# Pairing a minibinder with the tail of a thioesterase

An exposed strand offers backbone hydrogen bonds that almost any partner strand could satisfy, and that water satisfies already. The chemical problem is to turn so generic an opportunity into a specific interface. Here the site centres on the C-terminal tail of a thioesterase from Alphaproteobacteria, and the binder is an 85-residue miniprotein.

Target sequence: MKPPAWRQDRAVYPFSCAIQTRYMDEDSLGHINNISVAAYYDEARSRFSRHVFAKVDPDEMTRIVTADSRVTYLAEVFHKDDVEVCTGILRIGTASYEIGQAMYQDGRCVGICTTTFVQATPAGSSPLSASLKAVLQDMIIHAPPVLARGAPV

Starting binder: GERFYLVEPTEGGVTIKTIDGDNPGRTTTRSANLDDIKDPALKAEFERLLEELEALVADPAKIDSDAVAAAAEKLLPVIEAIQAE

In silico complex, binder last:
């Protein structure tokens, strides 16, 4: 899997939070274990979701569940500094949306995470409300656009 | 006439706006994403060209505009074929 390099760029993300690393999350080599790193992404997604849902009509609040999550580990994480996790929206579907995240320690990107959320009911997935889609749209991330001149026509 | 491409890489995809330099109000926008491609041959070709494009724009300080334009020109007929699915 080759994630696009722009995913590591802090500047593309509209939301960030700091997550304190914990001694109990270390492995025997003094690195934060990979399960705990994944948990830091999850905590950041929870904070991001609260930020998003604060902007959505409460009468349209629905149940959102995780369908898939992929963590890419780029560097070791240490118990000496907080990590910063940046979060934004990669794609918006009919009944689902993808969240993109990047984690930083000491100004270095240590990994990325891609997560798919699905709006779920007992009868299966259901379409996202217009209110939720509008809030998600304002937080879409992408690579900076590049203007290029073609050959004369 | 001059032609410009505004190339916006996305997660698993790209959006390309083609701008006619002689008639800037005549623009077209084409987009595609790997997750939406049904034909395996089109998907493989799109993925190959997308990887090339992503490599070209990976370092903003080293972007070669001519190379990006060439990559956009290769991508556009493939995107058009995907949209016709």
């Amino acid at each position: 899997m080759k994630p696009p390099a722009w995913r590591q760029d802090r500047a593309v993300y509209p939301f960030s939070c700091a997550i304190q690393t914990r001694y109990m999350d270390e492995d025997s080599l003094g690195h934060i274990n990979n399960i705990s790193v994944a948990a830091y992404y999850d905590e950041a997604r929870s904070r991001f979701s609260r930020h998003v849902f604060a902007k959505v009509d409460p009468d349209e609040m629905t149940r959102i569940v995780t369908a898939d999550s992929r963590v890419t580990y780029l560097a070791e994480v240490f118990h000496k500094d907080d990590v910063e996790v940046c979060t934004g929206i990669l794609r918006i579907g009919t009944a689902s949306y993808e969240i993109g995240q990047a984690m930083y320690q000491d100004g270095r990107c240590v990994g990325i995470c891609t997560t798919t959320f699905v709006q779920a009911t007992p009868a299966g997935s259901s379409p996202l409300s217009a209110s939720l889609k509008a809030v998600l749209q304002d937080m879409i991330i992408h690579a900076p656009p590049v203007l290029a001149r073609g050959a004369p026509v | 006439g001059e032609r410009f491409y505004l190339v916006e890489p996305t997660e698993g995809g790209v959006t390309i706006k083609t701008i006619d330099g002689d008639n800037p109000g005549r623009t077209t926008t084409r987009s595609a994403n790997l997750d939406d491609i049904k034909d395996p041959a089109l998907k493989a070709e799109f993925e190959r060209l997308l990887e090339e494009l992503e490599a070209l724009v990976a370092d903003p300080a080293k972007i070669d505009s001519d190379a990006v334009a060439a990559a956009a020109e290769k991508l556009l007929p493939v995107i058009e074929a995907i949209q016709a699915e």

All structures and outcomes described here are computed predictions, and none comes from an experiment.

At the start, the binder's N-terminus and first strand run antiparallel to target residues A143 to V153. Its helices meet the same stretch, while its third strand and the following loop reach target R91. Each mutant is made from the working design, meaning the best so far, and compared with it.

## Y5→V

The Y5→V mutant comes out behind in the prediction and is dropped. Both residues, on the binder's first strand, pair with target A148 through the backbone. Tyrosine also lies against target G150, whereas the shorter valine rests on A148. Glycine leaves room for a flat ring to cover the backbone, and losing that cover may outweigh valine's natural preference for strands.

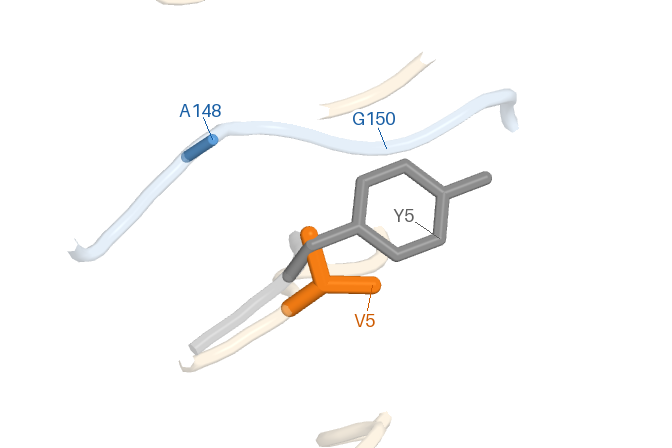
Y5→V, with the old side chain in gray, the new one in orange, and target A148 and G150 in blue. The close-ups each come from a single predicted structure, whose polar contacts are dashed; only those that persist from model to model count as bonds in the text.

## E73→V

With E73→V, in the second helix, the prediction is about level, so E73 stays. The glutamate only grazes target G150 and A151, and valine makes no lasting contact. The position seems too peripheral for a small hydrophobic group to find anything to bury.

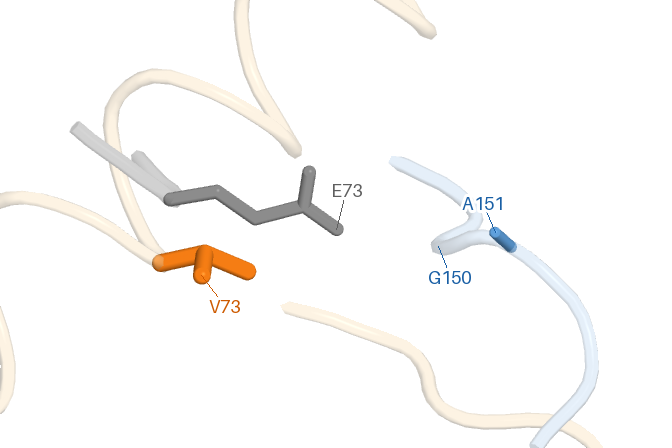
E73→V, shown with target G150 and A151.

## D35→R

Reversing a loop charge with D35→R puts the mutant behind, and aspartate is retained. Binder D35 forms a salt bridge with target R91 but sits near the like-charged target E98. Arginine inverts this arrangement, pairing with E98 while pressing its positive charge against R91. Binder D36 also loses its salt bridge to R91, and binder N33 its packing there. The new pair probably cannot repay the disruption around R91.

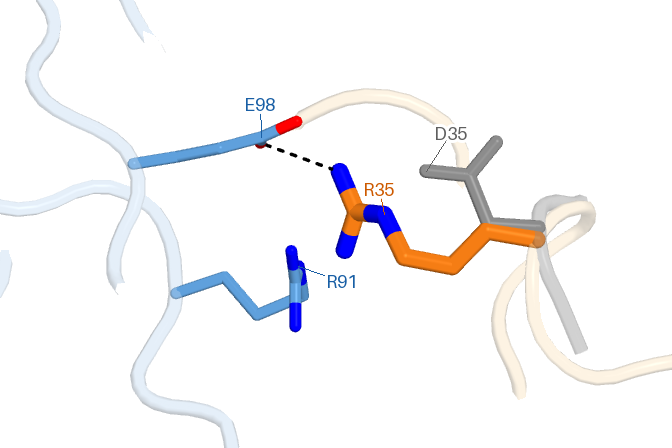
D35→R beside target R91 and E98.

## E8→Y

E8→Y falls far behind in the prediction and is discarded. On the first strand, glutamate lies against target H142 and P145. With tyrosine, the binder cannot be placed reliably, so there are no new contacts to interpret. A bulky ring may fit poorly here, but that is conjecture.

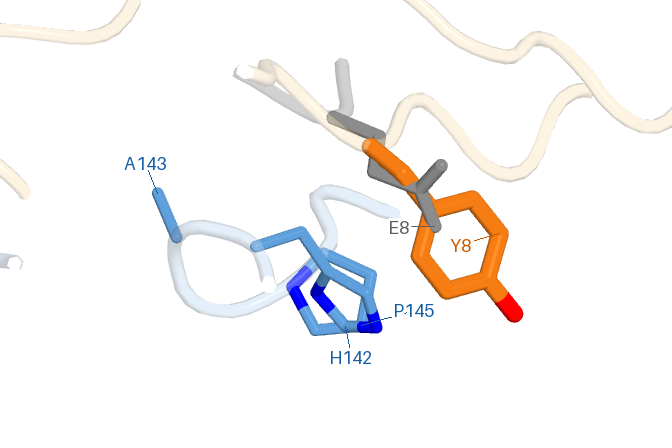
E8→Y, with target H142, A143 and P145.

## Y5→E/L6→E

The double mutant Y5→E/L6→E comes out far behind, and neither edit is kept. In the working design, Y5 covers target G150, and L6 nestles against target P145 and L147. The mutant yields no trustworthy arrangement of the complex. Adjacent carboxylates would plausibly be costly to strip of water against this nonpolar stretch, though the damage cannot be assigned to either edit alone.

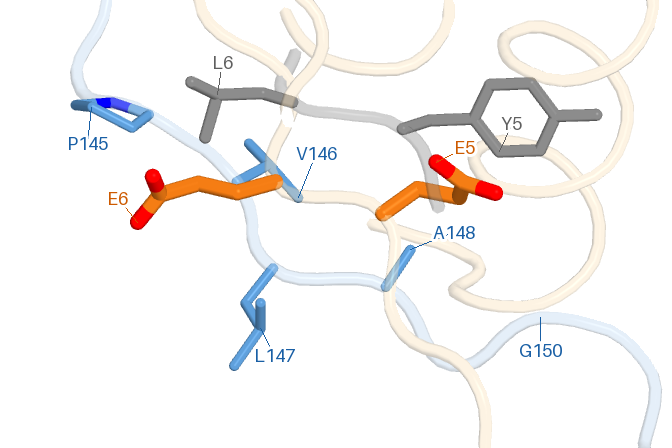
Y5→E/L6→E along target P145 to A148 and G150.

## P9→L

P9→L comes out ahead in the prediction and enters the working design. This first-strand position keeps its backbone hydrogen bond with target A143 but loses proline's packing on that residue. Elsewhere, binder E47 gains contact with target M1. These contacts do not readily explain the gain. Leucine may let the strand settle more comfortably, since it lacks the ring that constrains proline's backbone.

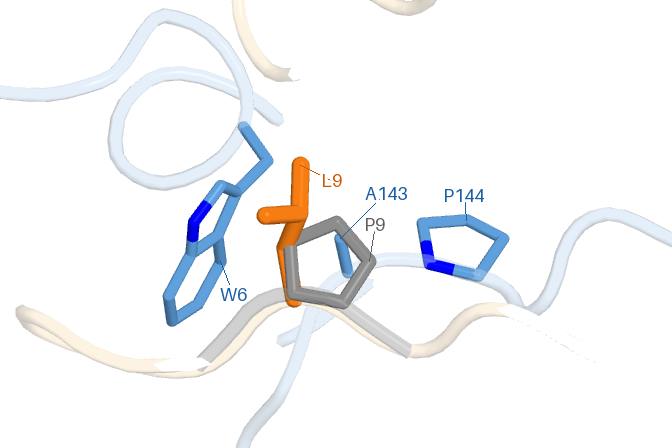
P9→L near target W6, A143 and P144.

## L9→M/V57→T

Combining L9→M/V57→T leaves the mutant far behind, so L9 and V57 remain. Methionine preserves the backbone bond to target A143. In the first helix, valine sits against target V146, which threonine scarcely reaches. Replacing a methyl group with a hydroxyl may spoil a hydrophobic contact, but the flexible methionine could also contribute.

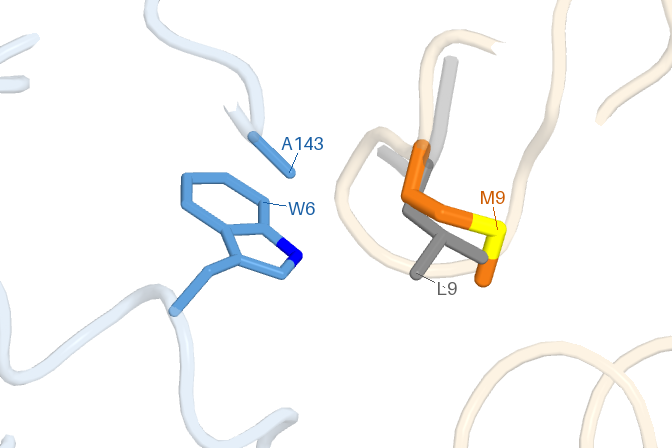
The L9→M edit, with target W6 and A143.

## E8→Q

The prediction puts E8→Q ahead, and glutamine is carried forward. It keeps glutamate's packing against target H142 and P145, and adds hydrogen bonds to H142 and the backbone of target A143. An amide can donate hydrogen bonds, which a charged carboxylate cannot. Taken with the tyrosine mutant, this suggests that the position suits a slender, flexible donor, and that removing the charge is not enough.

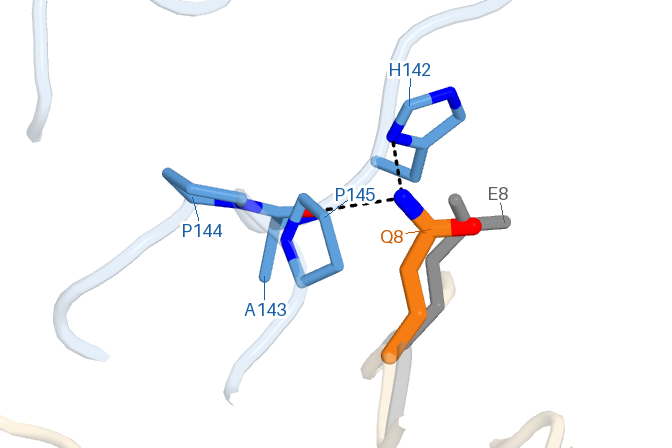
E8→Q beside target H142 through P145.

## R3→G/D35→A

R3→G/D35→A finishes about even with the working design and is not adopted. Glycine keeps the first strand's backbone bond to target G150 but gives up arginine's contact with target V153, which binder D20 now touches. Alanine loses the salt bridge to target R91 and hardly meets it. Both original side chains may be dispensable, although opposing effects could cancel.

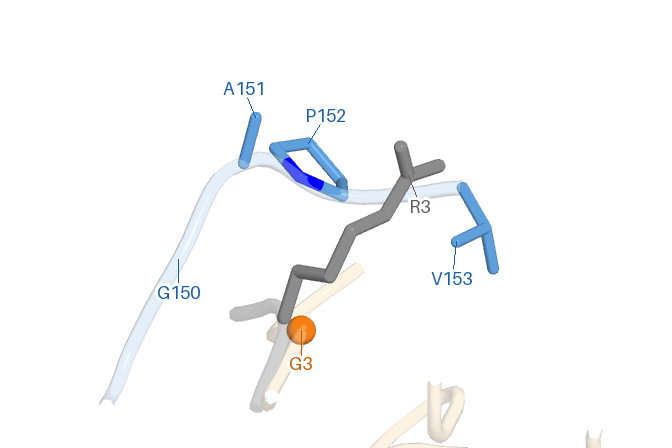
The R3→G edit, with target G150 through V153.

## L9→P

The reversion L9→P comes out behind, and leucine stays. In the current working design, L9 leans against target W6. Proline trades that contact for one with target A143, while the backbone bond persists. Leucine is thus favored in both directions of the swap, perhaps for its reach toward the indole ring as well as its freer backbone.

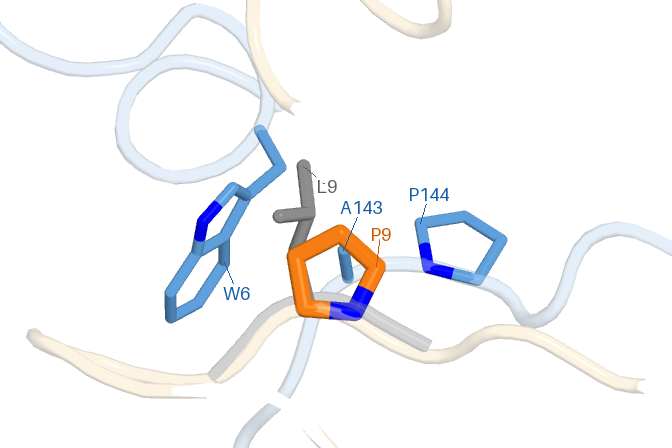
L9→P, shown with target W6, A143 and P144.

## F4→W/E54→D

F4→W/E54→D moves ahead in the prediction, and both edits join the working design. On the first strand, phenylalanine contacts only target R149, whereas the larger tryptophan spreads across L147, A148 and R149. In the first helix, glutamate merely brushes target P4, while aspartate settles against it and hydrogen-bonds to the backbone of target A5. Binder D36 loses its salt bridge to target R91. Either edit, or both, could account for the gain.

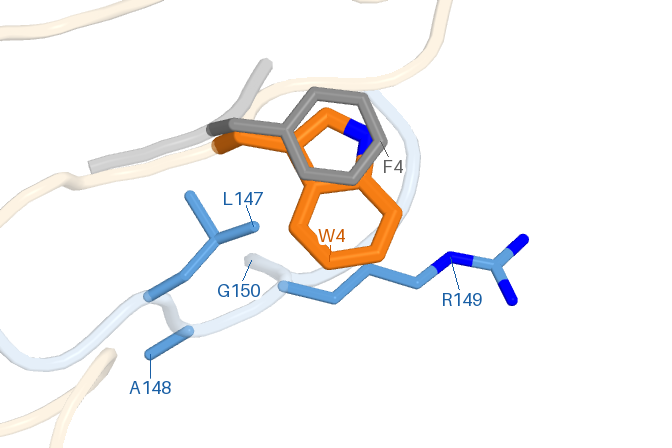
The F4→W edit, with target L147 through G150.

## D54→M

D54→M lands behind, so aspartate is kept. Methionine touches target M1 and P4, but the hydrogen bond to target A5 disappears. Binder D36 regains its bridge to target R91, and binder A69 meets target A148, without rescuing the mutant. A short acceptor placed at an exposed backbone amide appears to be worth more here than extra nonpolar contact.

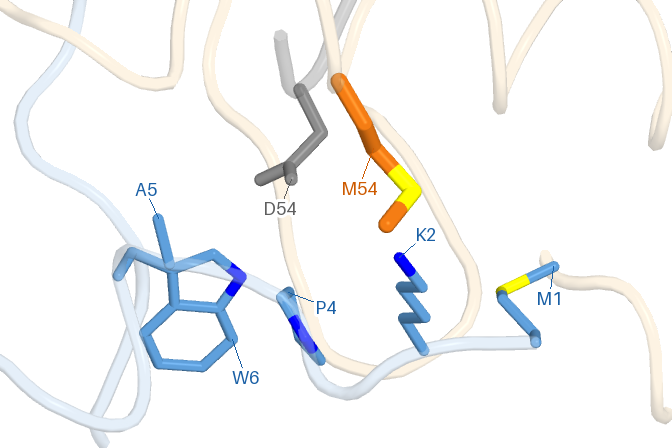
D54→M near target M1, P4, A5 and W6.

## V7→S

With V7→S, the mutant drops far behind and is set aside. Serine maintains the first strand's backbone pairing with target V146, yet binder V68 loses contact with V146, and binder N33 loses its hydrogen bond to target R91. Valine favors strand geometry and may support the binder's own packing, so a small polar replacement could loosen the structure that presents these other residues.

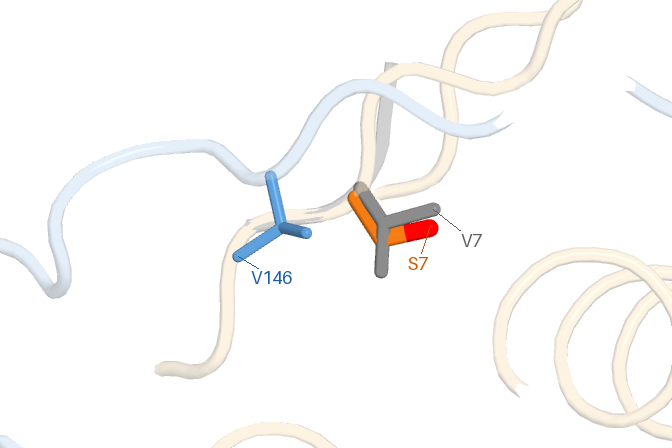
V7→S opposite target V146.

## R3→W

R3→W makes little difference to the prediction, and arginine remains. Tryptophan keeps the backbone bond to target G150 and adds no packing, while binder G1 loses its backbone bond to target V153. Together with the earlier glycine edit, this suggests that position 3 contributes mainly through its backbone.

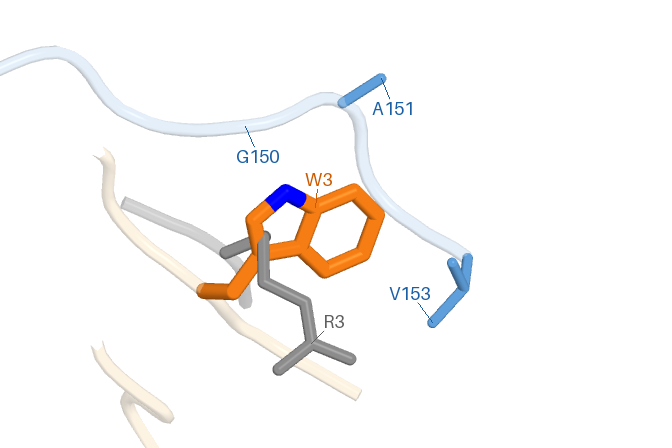
R3→W, with target G150, A151 and V153.

## V7→L/D35→Q

The V7→L/D35→Q mutant comes out behind and is not carried forward. Leucine still pairs with target V146, and glutamine replaces the salt bridge with hydrogen bonds to target R91 and E98, also resting against R91. New contacts form at target M1 and P4, but binder L6 leaves target P145, and binder Q8 loses its hydrogen bonds to target H142 and A143. Leucine may shift the strand, although neither edit is tested alone.

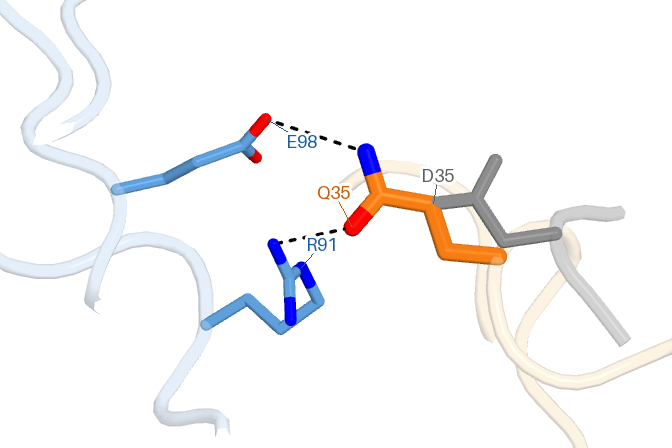
The D35→Q edit beside target R91 and E98.

## E2→H

E2→H runs level with the working design, which keeps glutamate. In the binder's N-terminal loop, histidine gives up the salt bridge to target R149 but still lies against it and also reaches target P152. Binder R3 gains a backbone bond to target A151. These exchanges may roughly balance.

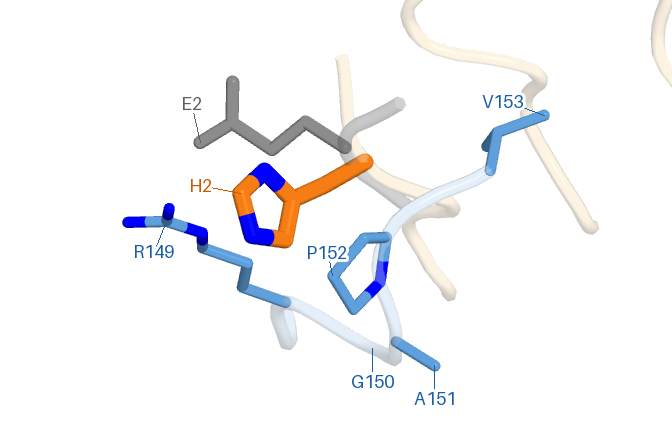
E2→H alongside target R149 through V153.

## The final design

The best design overall carries F4→W/E8→Q/P9→L/E54→D. It comes out far ahead of the starting binder in the prediction, and its interface is modelled with confidence.

Final sequence: GERWYLVQLTEGGVTIKTIDGDNPGRTTTRSANLDDIKDPALKAEFERLLEELDALVADPAKIDSDAVAAAAEKLLPVIEAIQAE

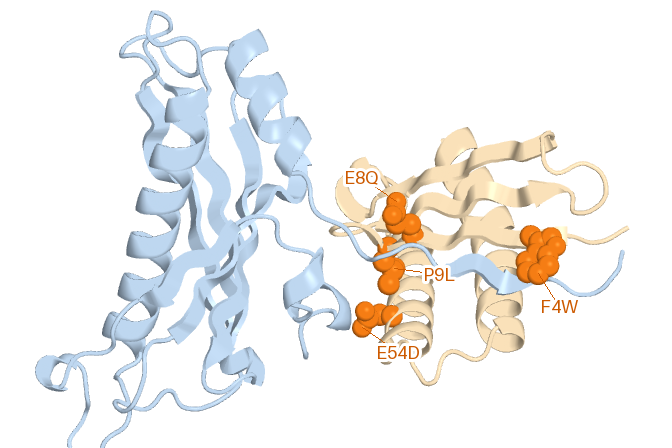
The final complex, with the target in pale blue, the binder in pale orange, and side chains that differ from the start as orange spheres.

## What this target wants from a binder

The predictions favor a strand whose positions 3, 5, 7 and 9 pair with the backbone of target G150, A148, V146 and A143. Along it, they prefer tyrosine at 5 to cover target G150, valine at 7, a slim hydrogen-bond donor at 8 for target H142 and A143, and leucine at 9 near target W6. Binder W4 and L6 supply broad nonpolar cover, though neither is tested in isolation.

Around the strand, the favored design surrounds target V146 with the hydrophobic binder residues V57, I63 and V68, and places a short acceptor at 54 for the backbone of target A5. Binder N33 and D35 meet target R91, though that salt bridge may be optional. Binder positions 2, 3 and 73 tolerate the replacements tried.

The predictions disfavor serine at binder position 7, tyrosine at 8, proline at 9, arginine at 35 and methionine at 54, as well as paired negative charges at 5 and 6. Several mutants fall behind with backbone pairing intact at the edited position, so predicted binding also depends on side chains that suit the surface around those bonds.